# Side-chain swaps in a minibinder against an Abiotrophia RNase H domain protein

The target is an RNase H type-1 domain-containing protein from Abiotrophia.

Target sequence: MLKVYTDAAFAYKNQSAGLAIRILAPNQLYEQVVFLQELADNHQAEFLAILHALDWLIELGLTQDFIWLHADSQVAIRAIEKSYIKDSRYAPILDHILNRLDHFPNLYVKWIAEKENQAADQLAKSSLNKAVSWKRTSLR

Starting binder: QTRLYRELSALLEQGLYEQAFERFKQAFHEKQGTDDESPELLREIREMFEHEVREIRKDRRRRQ

Every structure here is predicted, and every effect comes from comparing modelled interfaces rather than from measurement.

## Step 1: E52Q

E52, on binder helix 3, rests against the target's Y108 and hydrogen-bonds to it. With E52Q, predicted binding improves, and this design becomes the baseline. Glutamine keeps both interactions, so the benefit may come from avoiding a partly buried charge.

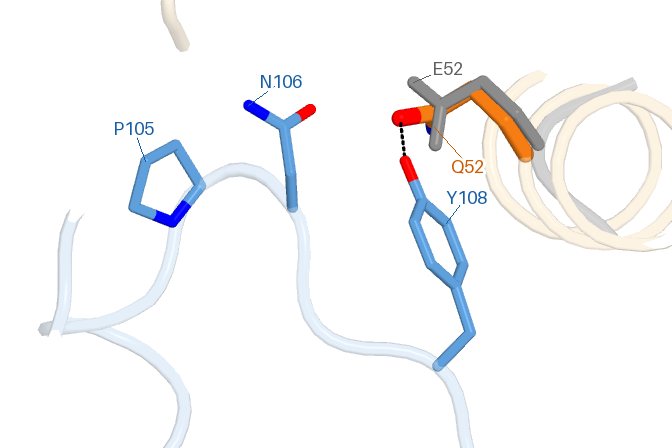
E52Q near target P105, N106 and Y108, with the old side chain gray, the new one orange and target residues blue. The close-ups each come from a single predicted structure, whose polar contacts are dashed; only those that persist from model to model count as bonds in the text.

## Step 2: E44R

E44, also on helix 3, forms a salt bridge with target K3. The prediction classes E44R as strongly affinity-reducing, and the swap is dropped. No reliable bound arrangement emerges, plausibly because a positive charge now replaces the lysine's acidic partner.

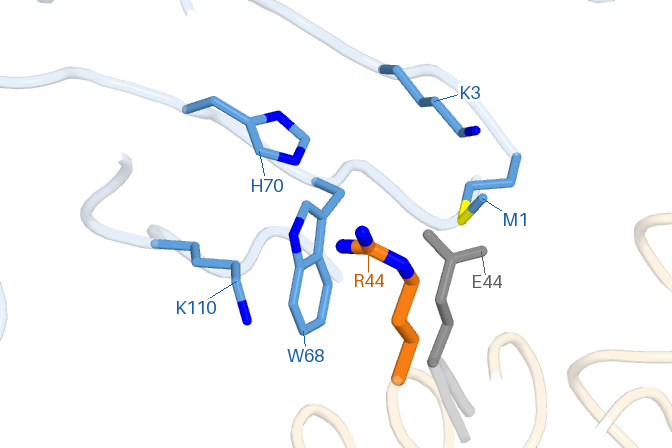
E44R near target K3, W68 and K110.

## Step 3: F28L/K58L

F28, on binder helix 2, lies against target M1 and F66, while K58, on helix 3, hydrogen-bonds to the backbone of target E81. F28L/K58L sends predicted binding far below the baseline, which stands. The complex cannot be modelled with confidence. Lost aromatic packing, a lost hydrogen bond or both could be responsible.

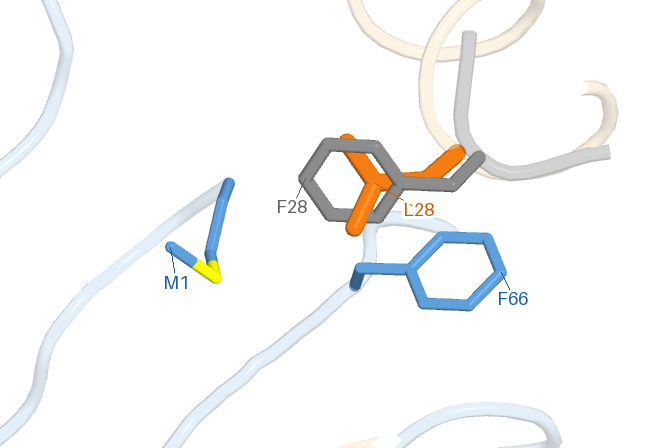
F28L beside target M1 and F66.

## Step 4: F24Y

F24, on binder helix 2, touches the target's aromatic F66 and Y108. Introduced into the baseline, F24Y loosens predicted binding and is set aside. Tyrosine retains F66 but trades packing against Y108 for a hydrogen bond, which in this setting may not repay the cost of stripping water from the hydroxyl.

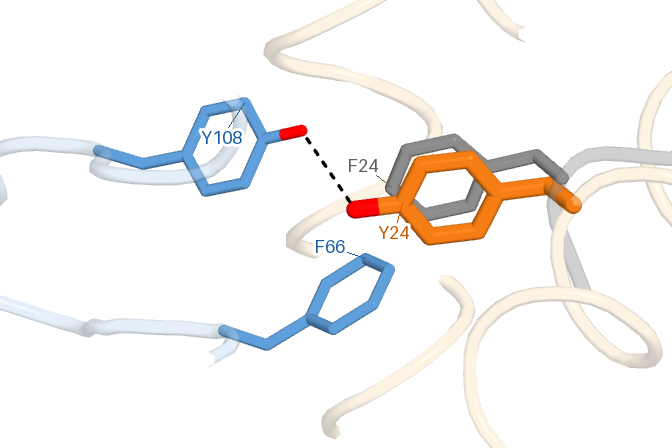
F24Y beside target F66 and Y108.

## Step 5: F24M

The same ring against target F66 and Y108 now gives way to a flexible chain. With F24M, predicted binding worsens greatly, so phenylalanine stays. Methionine reaches only F66, and although binder L4 also gains that contact, binder Q32 and E47 lose interactions. A ring seems better able to span both target aromatics.

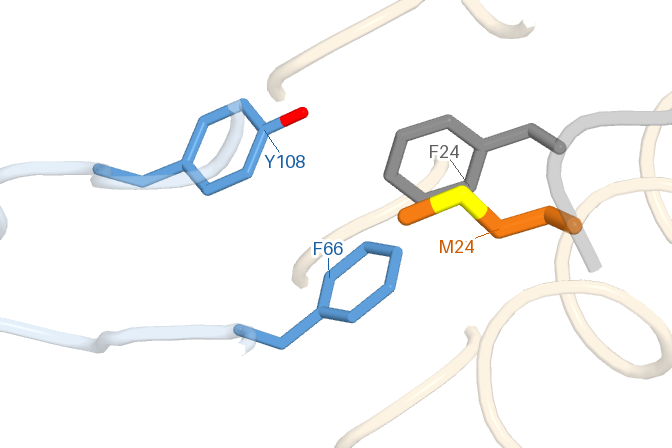
F24M beside target F66 and Y108.

## Step 6: M48W

M48, on binder helix 3, nestles among target M1, F66, W68 and Y108. M48W is computed to be strongly affinity-reducing and is discarded. The binder's placement becomes uncertain; a rigid indole is probably too bulky for the space methionine fills.

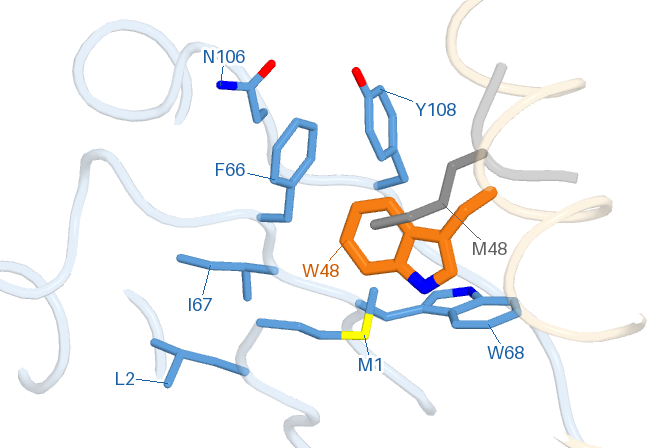
M48W among target M1, F66, W68 and Y108.

## Step 7: E44I

Binder E44, the salt-bridge partner of target K3, becomes hydrophobic. E44I puts predicted binding far below the baseline and is not kept. Again no dependable complex appears. Since a neutral residue fails as arginine does, losing the acid seems damaging even without added repulsion.

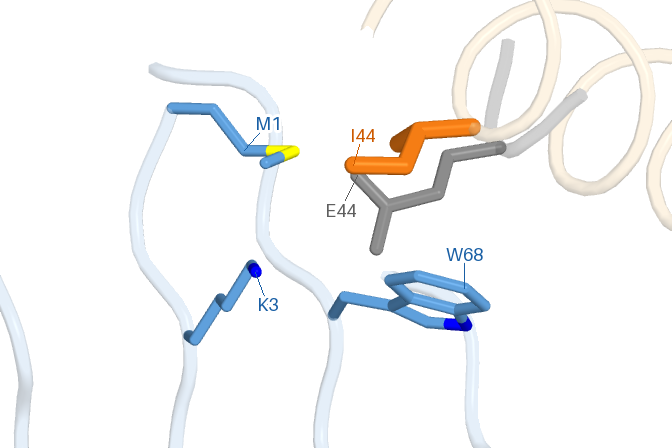
E44I near target M1, K3 and W68.

## Step 8: K31T

K31, on binder helix 2, lies along target Q64, D65 and F66. Built into the baseline, K31T weakens modelled binding, so lysine remains. Threonine touches only F66, suggesting that a long side chain is needed to cover this target loop.

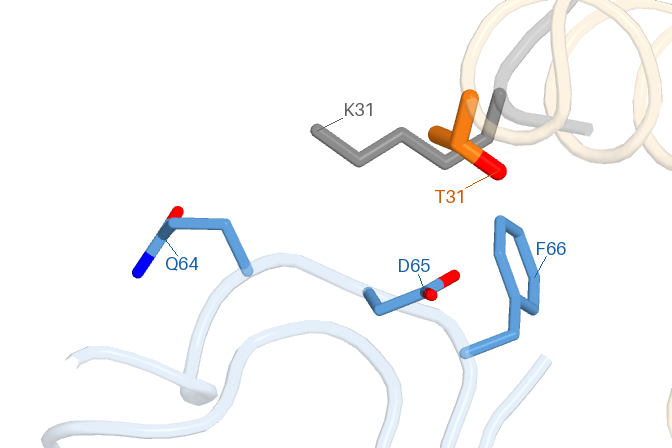
K31T beside target Q64, D65 and F66.

## Step 9: H51L

H51, on binder helix 3, contacts target Y108 and hydrogen-bonds to the backbone of target V109. With H51L, predicted binding holds roughly level, and the baseline keeps histidine. Leucine preserves the Y108 contact without the hydrogen bond, while binder E44 gains contact with target W68. The bond may be worth little, or nonpolar packing may offset its loss.

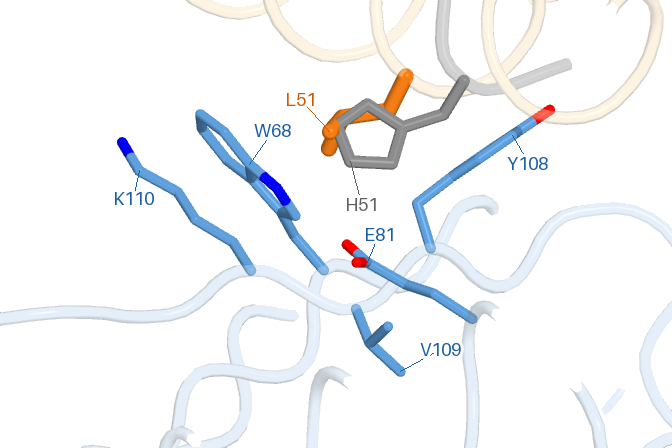
H51L near target W68, Y108 and V109.

## Step 10: E55R

E55, on binder helix 3, only grazes target E81. E55R is predicted to be affinity-enhancing and joins Q52 in the baseline. Arginine hydrogen-bonds to the backbone of target L107 and leans on Y108. These contacts probably explain the gain, perhaps helped by removing an acid near another acid.

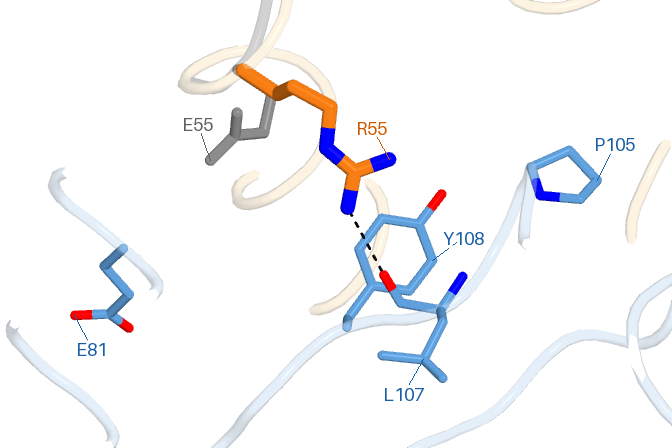
E55R near target E81, L107 and Y108.

## Step 11: Q32Y/M48F

Q32, on binder helix 2, touches target M1 and hydrogen-bonds to its backbone and to D65; binder M48 sits among target M1, F66, W68 and Y108. Q32Y/M48F takes predicted binding far below the baseline, and neither swap is kept. Both new rings add contacts, Y32 with target F66 and F48 with target I67, yet binder F24, E47 and H51 all lose interactions. Extra bulk may displace these neighbours, though neither swap can be singled out.

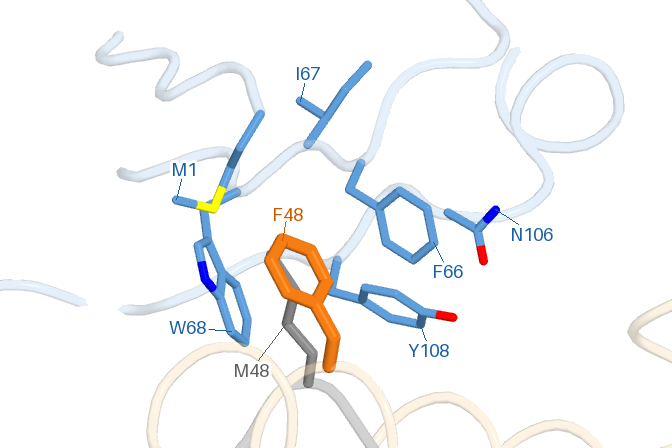
M48F among target M1, F66, I67, W68 and Y108.

## Step 12: F28L/E44F

Binder F28 covers target M1 and F66, and binder E44 pairs with target K3. Engineered into the baseline, F28L/E44F greatly loosens predicted binding and is discarded. There is no trustworthy structure to inspect. Losing the salt bridge could suffice, judging by the other E44 swaps, so the cost of F28L itself is unresolved.

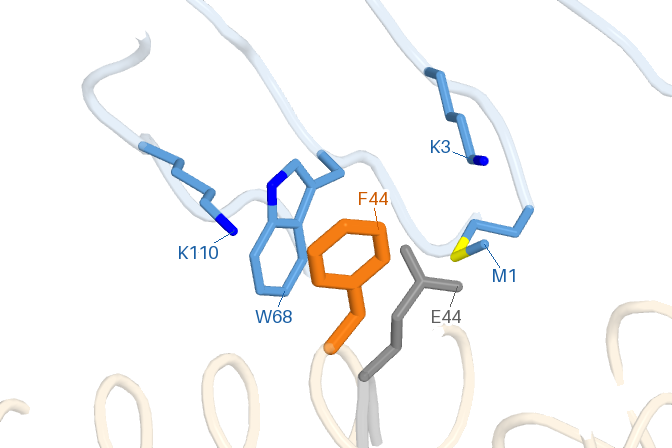
E44F near target M1, K3 and W68.

## Step 13: M48Q

Binder M48, surrounded by target M1, F66, W68 and Y108, becomes a polar residue of similar length. With M48Q, predicted binding worsens sharply, and methionine stays. Glutamine keeps W68 and Y108 but loses M1 and F66. This patch apparently asks for nonpolar character as well as suitable size.

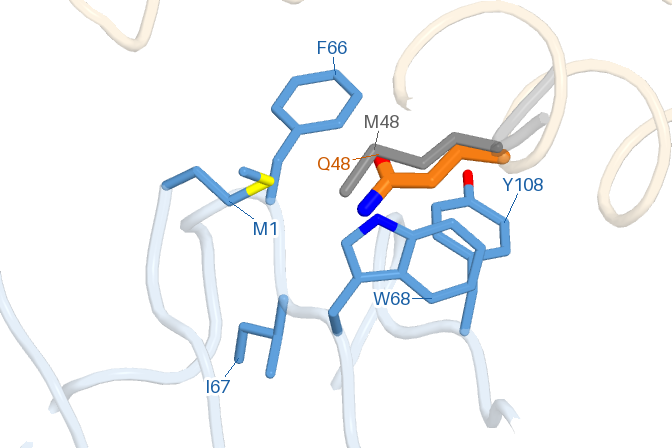
M48Q among target M1, F66, W68 and Y108.

## Step 14: F24Y/R60M

Binder F24 rests on target F66 and Y108, whereas R60, on helix 3, has no persistent target contact. The prediction classes F24Y/R60M as affinity-enhancing, and both swaps enter the baseline. Y24 again touches F66 and hydrogen-bonds to Y108, M60 finds no lasting partner, and binder E47, H51 and K58 lose interactions. The contacts do not explain the gain. Because F24Y alone is unfavorable in step 4, the difference may lie with M60 or with R55, now present.

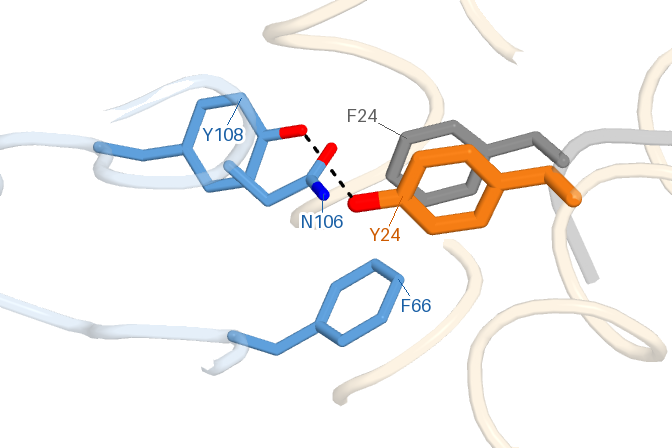
F24Y near target F66, N106 and Y108.

## Step 15: S9D/Q32N

S9, on binder helix 1, makes no consistent target contact; binder Q32 touches target M1 and hydrogen-bonds to its backbone and to D65. S9D/Q32N lifts predicted binding above the baseline, and both are carried forward. D9 likewise stays off the target, and the shorter N32 keeps only the backbone bond, while binder E44 gains packing against target M1 and W68. The binder may settle more closely there, but the two swaps' contributions cannot be separated.

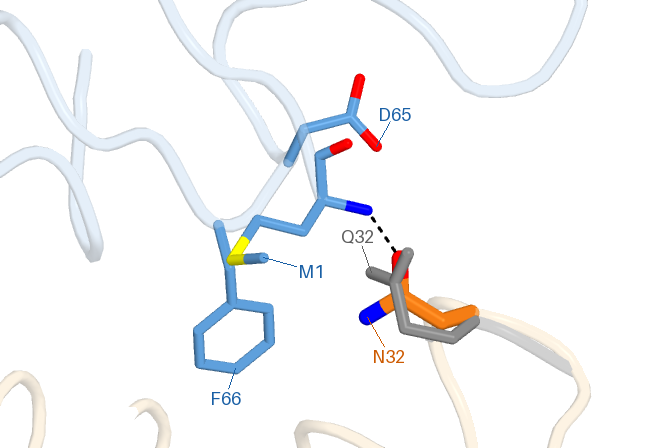
Q32N near target M1, D65 and F66.

## Step 16: Y24L/M48F

Binder Y24 engages target F66 and Y108, and binder M48 touches both of these along with M1 and W68. Placed in the baseline, Y24L/M48F greatly weakens predicted binding and is rejected. L24 loses Y108, F48 exchanges target M1 for N106, and binder R55 loses its bond to target L107. Both the missing ring at 24 and the added bulk at 48 are plausible causes.

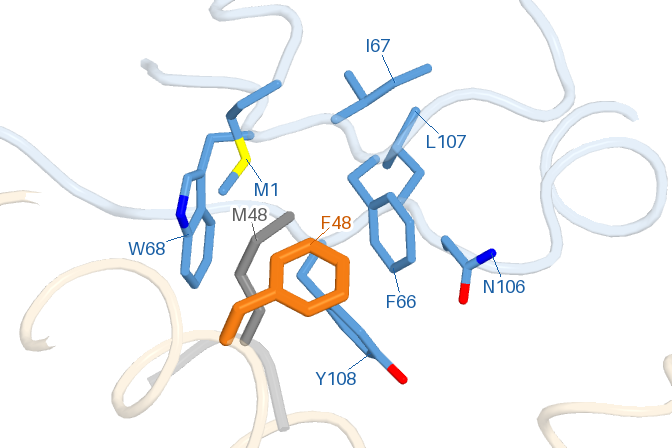
M48F among target F66, W68, N106 and Y108.

## The resulting design

The best design is that of step 15, carrying S9D/F24Y/Q32N/E52Q/E55R/R60M. It is predicted to bind far better than the starting binder, through a confidently modelled interface.

Final binder: QTRLYRELDALLEQGLYEQAFERYKQAFHEKNGTDDESPELLREIREMFEHQVRRIRKDMRRRQ

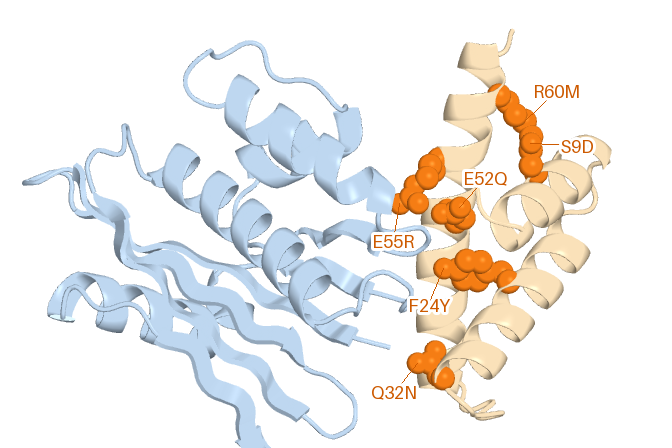
The final complex, with the target pale blue, the binder pale orange and side chains that differ from the start as orange spheres.

## What this target wants from a binder

The predictions favor snug coverage of the target's nonpolar M1, F66, W68 and Y108 by binder helices 2 and 3. Flexible, nonpolar methionine suits binder position 48 at the centre. Position 24 does best with a ring reaching both F66 and Y108, with tyrosine favored only alongside other changes. F28 completes this packing, although it is never varied alone.

Around that core, the predictions favor an acid at binder position 44 facing target K3, a long side chain at 31, a neutral amide at 52, and arginine at 55 reaching the target backbone. Position 51 accepts histidine or leucine, and asparagine at 32 suffices to bond to the backbone of target M1.

The swaps to avoid are those that remove the acid at 44, put a bulky or polar residue at 48, shorten 31 or take the ring from 24. Added contacts at one position are no guarantee of better predicted binding when neighbouring residues lose theirs.